The target is a phage repressor protein from Microbacteriaceae, possibly a single domain of it.

Target sequence: MTTYQPRLADTLSRMETRSARFNAAVGKQLRAEIAAGGSNITDMARMIGIARSALDNYVTGKRAIPIPIAYKVCESLGIDPHVVVARAEERFATETRHTAAR

Starting nanobody, numbered sequentially along the chain: QVQLQESGGGLVQPGGSLRLSCAASGDTSSINLVGWYRQAPGHQRELVAVKNSGGSSMYTESVKGRFTISRDNARKMVYLQMNSLKPEDTAVYYCNAKIRIELPRGSAVIQYWGQGTQVTVSS

The two are predicted to dock like this:
């Protein structure tokens, strides 16, 4: 039986991909919650005190969303942060099972 | 169903104060978020303040330190205390209430609006 030992760079690259995908799942979940709450990116950005383009990058997964920003969005929407995380985990788990099966 | 009725608007000089009231009626026990919005002529409606069922309040930057949202669940009232008013605060102010509904395929939010009350800040 041949022992498989992937290079460290390959392993780190796969970890970075999973981390980025999880953060994107959180951002995308917050985008869904903003829309469900009858708000929009412009009003939310104004309320939490950041540029509209910055919030858009976070909730589309183009940039990693900071935990403090995610928390402020939840406060503004009246949603418990752990509910958002749970929903994001479900989204992430579905995507991870598909990727892992390759 | 929820009905909202605002009152307390009026004409005030710069630096003055007003307290807006929003009376809620109907099935108000499920409301998880209350808020105030405003719309000035020629502008889109903007969110001013919200208060969640956990007691946290958030404000748009231009009103922080000057406006206070509060809620009296026993009287079914939401208030907006507006201090140090400026001409740029001139707008129609709307009360808003939101209820989250769990559906088989996920959550939906139903929102309710009042008819608005005019606030005019003029020297």
């Amino acid at each position: 039986m041949t022992t498989y030992q992937p290079r460290l760079a390959d392993t780190l690259s796969r970890m970075e991909t999973r981390s980025a995908r999880f953060n994107a799942a959180v951002g995308k979940q917050l985008r869904a919650e903003i829309a469900a709450g009858g708000s929009n990116i412009t009003d939310m950005a104004r309320m939490i005190g950041i540029a509209r383009s910055a919030l858009d990058n976070y909730v589309t997964g183009k940039r990693a969303i900071p935990i403090p920003i995610a928390y402020k969005v939840c406060e503004s929407l009246g949603i418990d942060p752990h509910v958002v995380v749970a929903r994001a985990e479900e989204r992430f788990a579905t995507e991870t099972r598909h990727t892992a099966a390759r | 169903q929820v009905q909202l009725q605002e009152s307390g608007g009026g004409l005030v000089q710069p630096g003055g104060s007003l307290r807006l009231s929003c009376a809620a009626s109907g099935d108000t026990s499920s409301i998880n978020l209350v808020g105030w919005y405003r719309q000035a002529p020629g502008h889109q409606r903007e969110l001013v303040a919200v208060k969640n069922s956990g007691g946290s309040s958030m404000y748009t930057e231009s009103v922080k330190g000057r406006f206070t949202i509060s809620r009296d669940n026993a009287r079914k009232m939401v208030y907006l205390q507006m201090n140090s008013l400026k001409p740029e605060d001139t707008a129609v102010y709307y009360c808003n209430a939101k209820i989250r509904i769990e559906l088989p395929r996920g959550s939906a939010v139903i929102q309710y609006w009042g008819q608005g009350t005019q606030v005019t800040v003029s020297s």

All structures and binding outcomes here are computed predictions, untested by experiment.

Step 1. Does Gly54Arg leave the nanobody binding better or worse than the reference, the best design so far, which at first is the starting sequence?

Result: Better, by prediction, and this variant becomes the reference. Gly54, in CDR2, has no steady target contact. Arginine packs against the target's Asp80 and forms a salt bridge with it, a pairing of opposite charges that probably explains the gain. The binder's Met58 also picks up contact with target Met47.

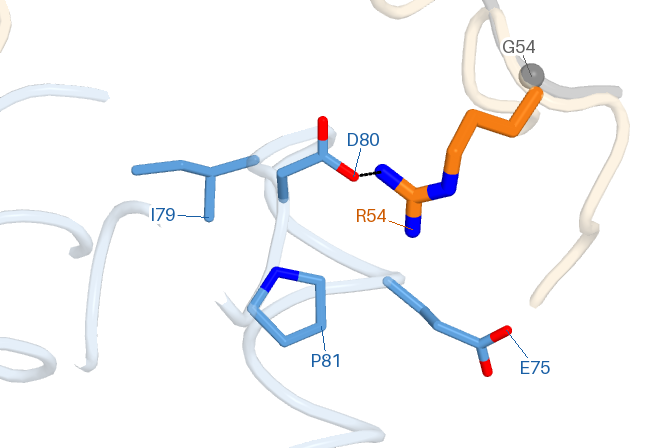
Gly54Arg near target Glu75, Ile79, Asp80 and Pro81, with the old side chain gray, the new one orange and target residues blue. Only one of the repeated predictions is pictured each time, with dashes for its possible hydrogen bonds; some don't hold up in repeat predictions, and the text doesn't count them.

Step 2. Would Lys98Phe be a gain or a loss for binding?

Result: A large predicted loss, so Lys98 stays. This CDR3 lysine only grazes the target's Gly37, yet the variant has no reliable bound structure. So slight a contact does not explain the loss.

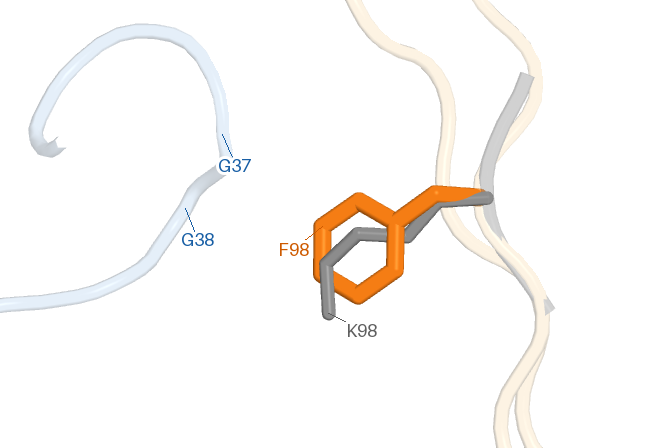
Lys98Phe laid onto the reference pose, beside target Gly37 and Gly38.

Step 3. Are Asn52Val, Ser56Gly and Leu103Asp together expected to increase affinity?

Result: No, a large decrease is expected, and the reference stands. In CDR2, Asn52 hydrogen-bonds to the backbone of target Glu75, and Ser56 bonds to the same residue. Neither valine nor glycine has a side chain that can do this. Leu103, in CDR3, merely brushes target Arg87. The variant finds no convincing pose, but the blame cannot be apportioned.

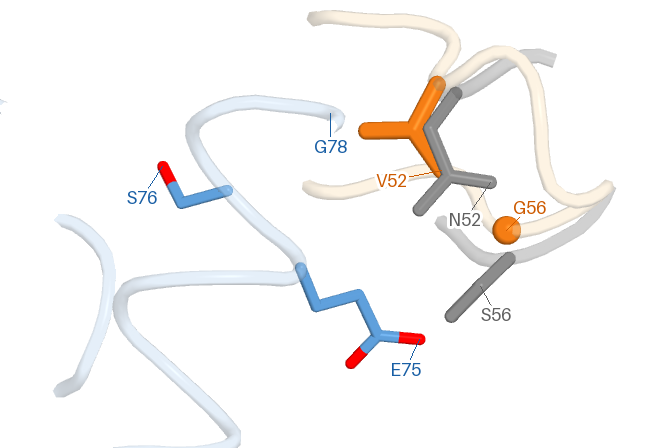
Asn52Val and Ser56Gly near target Glu75, Ser76 and Gly78.

Step 4. Does Tyr59Arg leave the nanobody binding the target better or worse than the reference?

Result: Neither; predicted binding is about equal, and Tyr59 is kept. Both side chains at this CDR2 position only skim the target's Met47, so the added charge apparently finds little to act on.

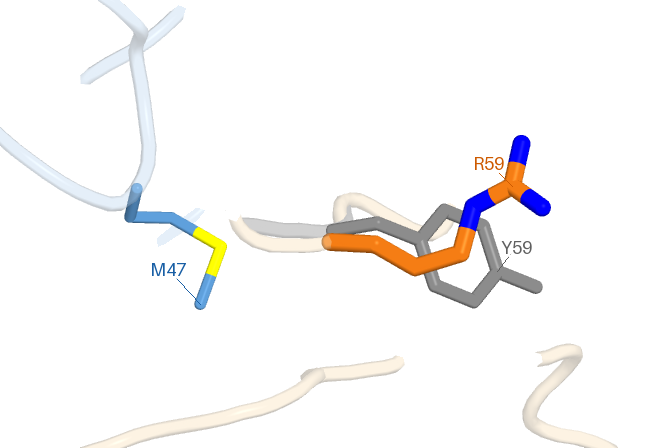
Tyr59Arg beside target Met47.

Step 5. Would combining Val50Leu, Lys98Asp and Glu102His be a gain or a loss?

Result: A large predicted loss, and none is kept. In the reference, Val50 of CDR2 lightly touches target Ser76, while in CDR3 Lys98 grazes Gly37 and Glu102 grazes Val83 and Arg87. The variant cannot be placed with confidence. Reversing the charge at 98 or removing an acid near target Arg87 could matter, but these faint contacts do not settle it.

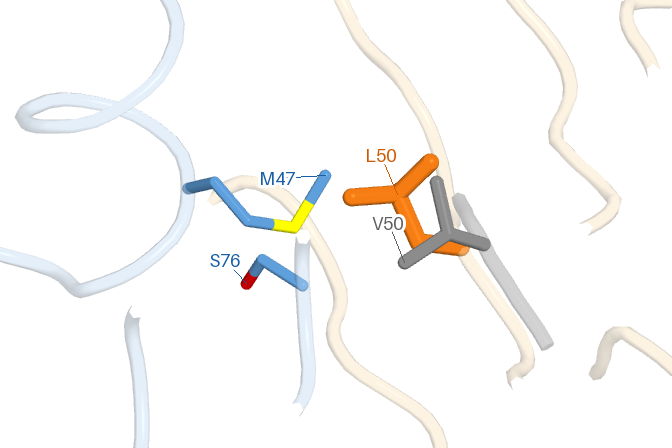
Val50Leu laid onto the reference pose, near target Met47 and Ser76.

Step 6. Is Leu33Ser expected to increase affinity?

Result: No, a steep drop is expected, so Leu33 remains. This CDR1 leucine rests against the target's Leu77. Small, polar serine probably cannot replace that hydrophobic contact, and no dependable complex emerges.

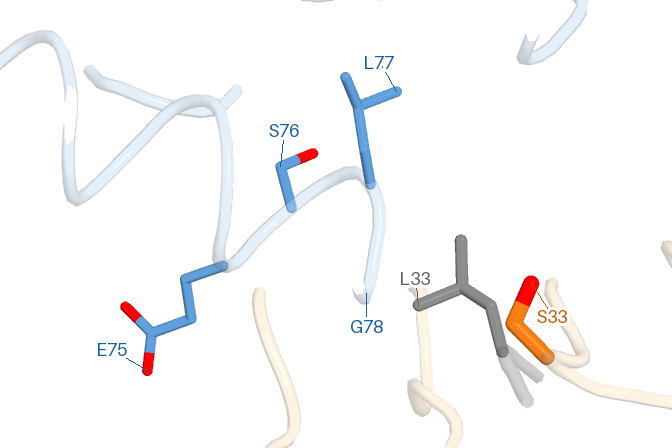
Leu33Ser with target Glu75, Ser76, Leu77 and Gly78.

Step 7. Does Arg100Ile leave the nanobody binding better or worse than the reference?

Result: Far worse, by prediction, and Arg100 is retained. From CDR3, it forms a salt bridge with target Glu33, hydrogen-bonds to the backbone of Leu77 and lies against Ile79. Isoleucine is shorter and has no charge or side-chain hydrogen-bond donors, which may be why the variant lacks a credible pose.

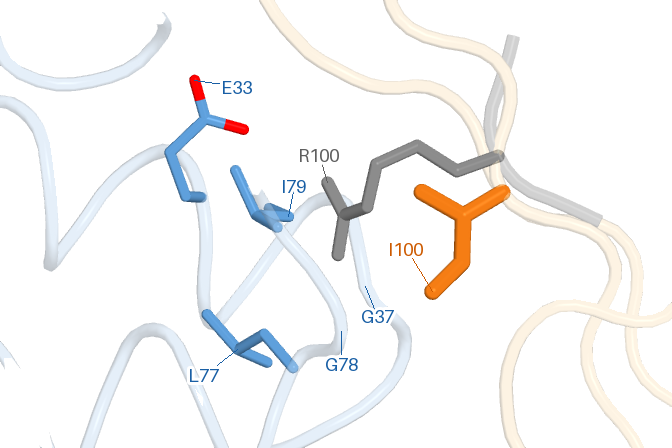
Arg100Ile with target Glu33, Leu77, Ile79 and nearby residues.

Step 8. Would Tyr59Phe be a gain or a loss?

Result: Neither one is predicted, and the reference is unchanged. Without the hydroxyl, the ring still makes only glancing contact with target Met47. As with arginine, the interface seems indifferent to the swap.

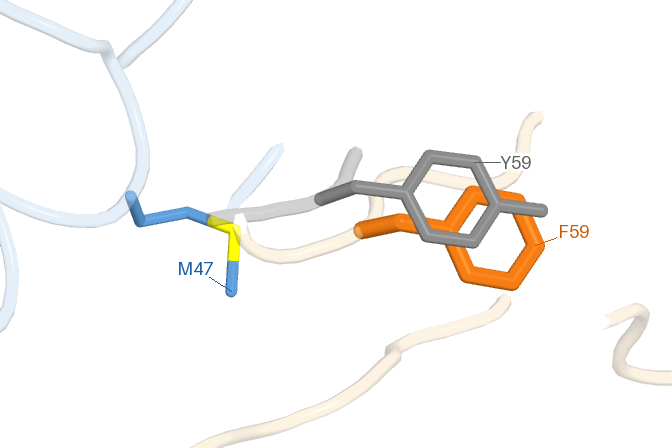
Tyr59Phe beside target Met47.

Step 9. Is Ala108Leu expected to increase affinity?

Result: Yes, an increase is expected, and Leu108 joins Arg54 in the reference. Neither alanine nor leucine holds a steady target contact here, so the contacts do not explain the gain. An effect on the shape of CDR3 is one possibility.

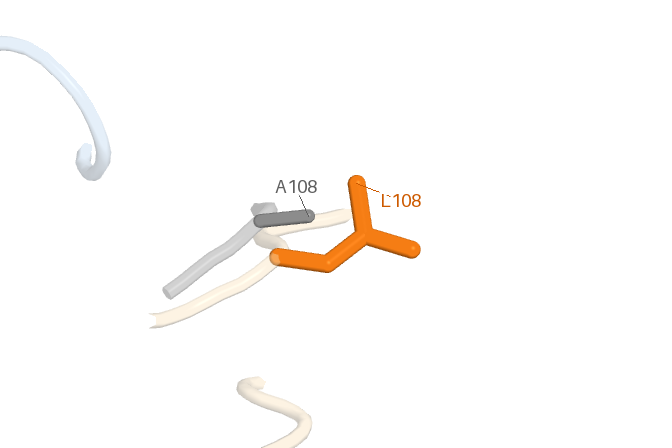
Ala108Leu, with no target residue close enough to be drawn.

Step 10. With Met58Trp, Tyr59Phe and Lys98Thr together, does the nanobody bind better or worse than the reference?

Result: Far worse in the prediction, and all are dropped. Flexible Met58, in CDR2, fits against target Met47, Ile48, Lys72 and Glu75, where a bulky, rigid tryptophan may not. Tyr59 just brushes target Arg46 and Met47, and Lys98 brushes Gly37. The variant has no trustworthy pose. Since Tyr59Phe alone was neutral earlier, suspicion falls on the other two mutations.

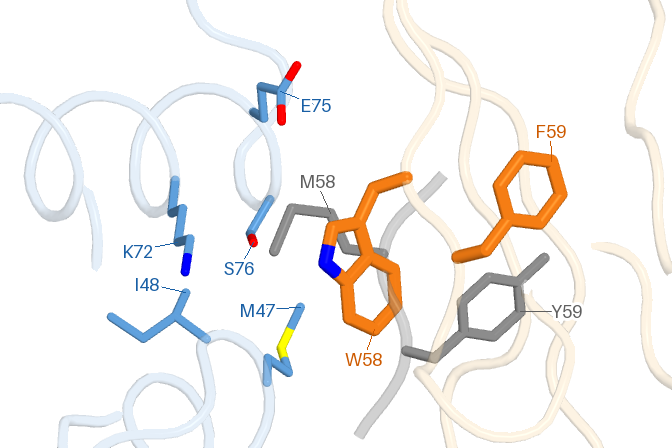
Met58Trp and Tyr59Phe near target Met47, Ile48, Lys72, Glu75 and Ser76.

Step 11. Would Leu33Asp with Asn52Ile and Pro104Leu be a gain or a loss?

Result: A large predicted loss, leaving the reference as it is. No reliable complex is found. Aspartate puts a charge where leucine met target Leu77, and isoleucine cannot reproduce Asn52's hydrogen bond to the backbone of target Glu75. Pro104, in CDR3, has only slight contact with target Arg87 and Glu90. The first two mutations are plausible causes, though neither is isolated.

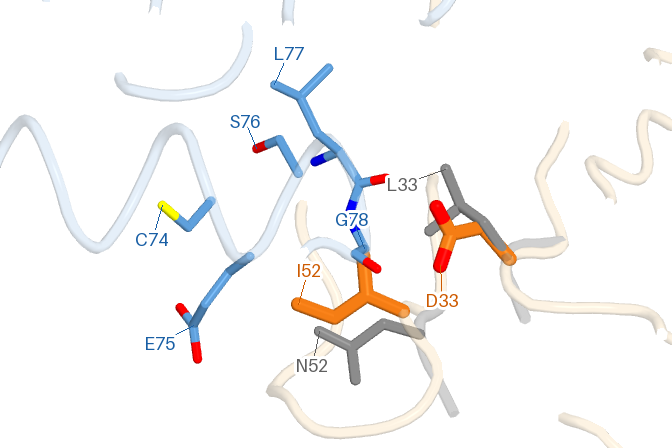
Leu33Asp and Asn52Ile laid onto the reference pose, along target Cys74 to Gly78.

Step 12. Is Val109Ala expected to increase affinity?

Result: No, a decrease is expected, and Val109 stays. This CDR3 valine packs against target Ala36 and Gly37. Alanine keeps the Gly37 contact but meets Ala36 through a hydrogen bond between backbones. Elsewhere, the binder's Thr60 and Lys98 settle against target Arg46 and Gly37, respectively, while Leu103 loses its backbone hydrogen bond to Arg87. The new contacts apparently fail to make up for those lost.

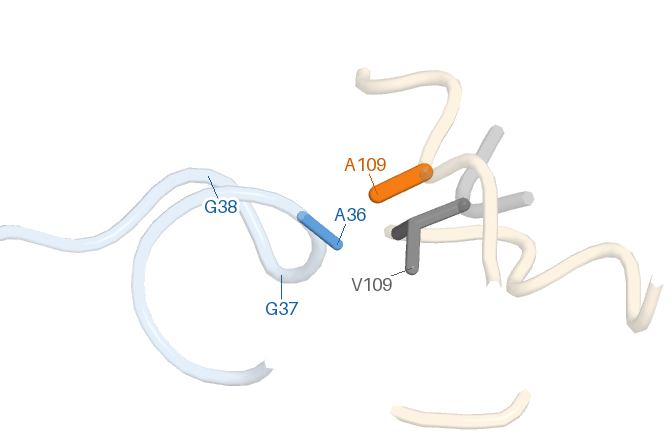
Val109Ala beside target Ala36, Gly37 and Gly38.

Step 13. Does Val109Thr leave the nanobody binding better or worse than the reference?

Result: Worse, by prediction, so it is set aside. Threonine resembles valine in shape and still lies against target Gly37, but trades packing on Ala36 for a hydrogen bond to its backbone. The binder's Leu33 and Ser56 gain contact with target Ser76 and Glu75, respectively, while Arg100 loses its bond to the Leu77 backbone. With alanine also falling short, valine's nonpolar contact with Ala36 seems valuable in this loop.

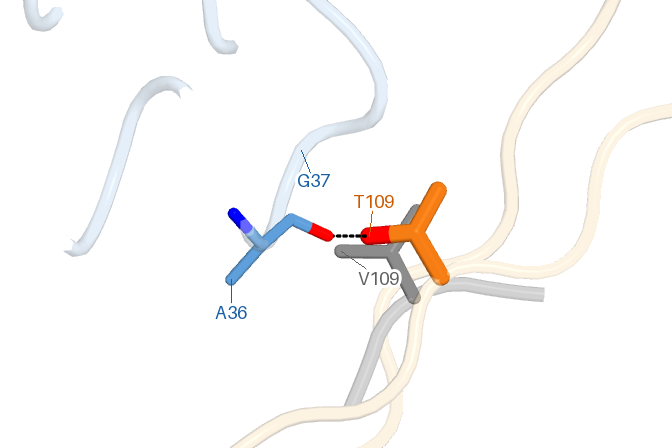
Val109Thr beside target Ala36 and Gly37.

Step 14. Would Asn52Tyr be a gain or a loss?

Result: A large predicted loss, and Asn52 is kept. The variant cannot be confidently positioned on the target. Tyrosine can donate a hydrogen bond, but is probably too long to make asparagine's bond to the backbone of target Glu75. Together with the valine and isoleucine variants, this suggests a need for a compact polar side chain.

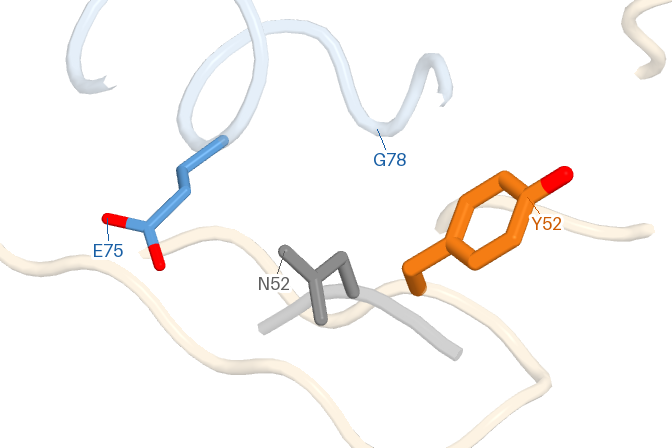
Asn52Tyr near target Glu75 and Gly78.

Step 15. Are Leu33Trp, Tyr59Met and Val109Ile together expected to increase affinity?

Result: No, a large decrease is expected, and the reference holds. No convincing pose appears. Tryptophan may crowd the spot where Leu33 meets target Leu77, and isoleucine adds bulk where Val109 meets target Ala36 and Gly37. Tyr59, barely reaching target Arg46 and Met47, has been tolerant, but no mutation can be singled out.

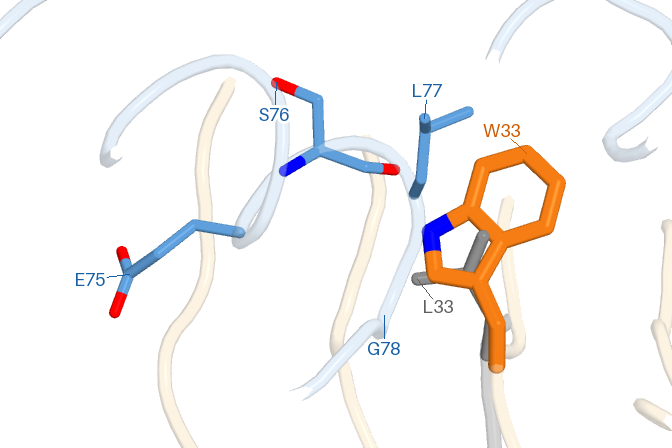
Leu33Trp with target Glu75, Ser76, Leu77 and Gly78.

Step 16. With Pro104Arg, Gly106Val and Val109Ala together, does the nanobody bind better or worse than the reference?

Result: Far better, by prediction, and all three CDR3 mutations enter the reference. Where proline only grazed target Arg87 and Glu90, Arg104 makes a backbone hydrogen bond to Arg87 and a salt bridge with Glu90. Val106 keeps glycine's backbone bond to Arg87 and adds packing against the target helix at Ala32, Glu33 and Ala36. Ala109 again touches target Gly37 and bonds backbone to backbone with Ala36.

Elsewhere, the binder's Arg100 gives up target Glu33, Leu77 and Ile79 for a hydrogen bond to the Gly78 backbone. Ser107 gains a backbone bond to target Glu33, and Ser56 packs against Glu75. Because Val109Ala alone was unfavorable, the gain probably comes from the other two mutations or from the combination reseating the loop.

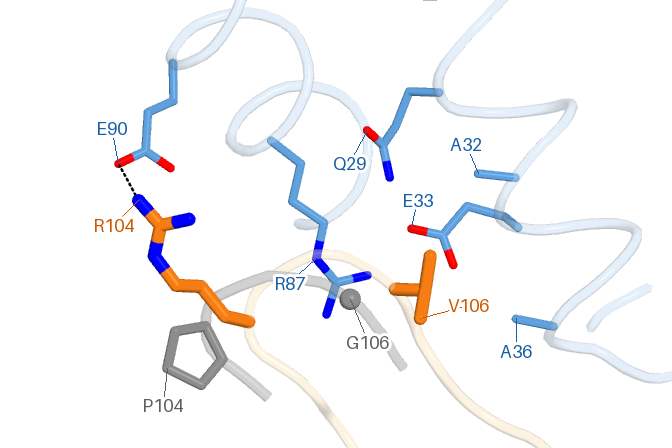
Gly106Val and Pro104Arg with target Gln29, Ala32, Glu33, Ala36, Arg87 and Glu90.

The best design overall carries Gly54Arg, Pro104Arg, Gly106Val, Ala108Leu and Val109Ala. It has a confidently modelled interface and is predicted to bind far better than the starting nanobody.

Final sequence: QVQLQESGGGLVQPGGSLRLSCAASGDTSSINLVGWYRQAPGHQRELVAVKNSRGSSMYTESVKGRFTISRDNARKMVYLQMNSLKPEDTAVYYCNAKIRIELRRVSLAIQYWGQGTQVTVSS

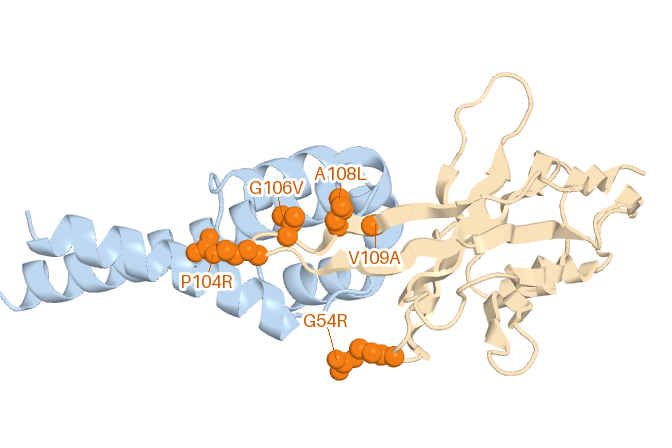
The whole final complex, with the target pale blue, the binder pale orange and side chains that differ from the start as orange spheres.

Against the target's Glu75 to Gly78, the predictions favor a medium-sized hydrophobic residue at binder position 33 and small hydrogen-bonding side chains at 52 and 56, with flexible Met58 reaching across to target Met47 and Ile48. Arginine is favored at 54, although its salt bridge with target Asp80 does not persist in the final model.

In CDR3, they favor keeping Lys98 and Arg100, pairing Glu102 with target Arg87 and Arg104 with target Glu90, and laying nonpolar Val106 and Leu108 against the target helix around Ala36. Position 109 depends on context: valine does better in the earlier loop, and alanine succeeds only alongside Arg104 and Val106. Position 59 appears tolerant but offers no gain. The predictions argue against serine at 33, tyrosine at 52, phenylalanine at 98 and isoleucine at 100, each of which is enough by itself to undo the modelled complex.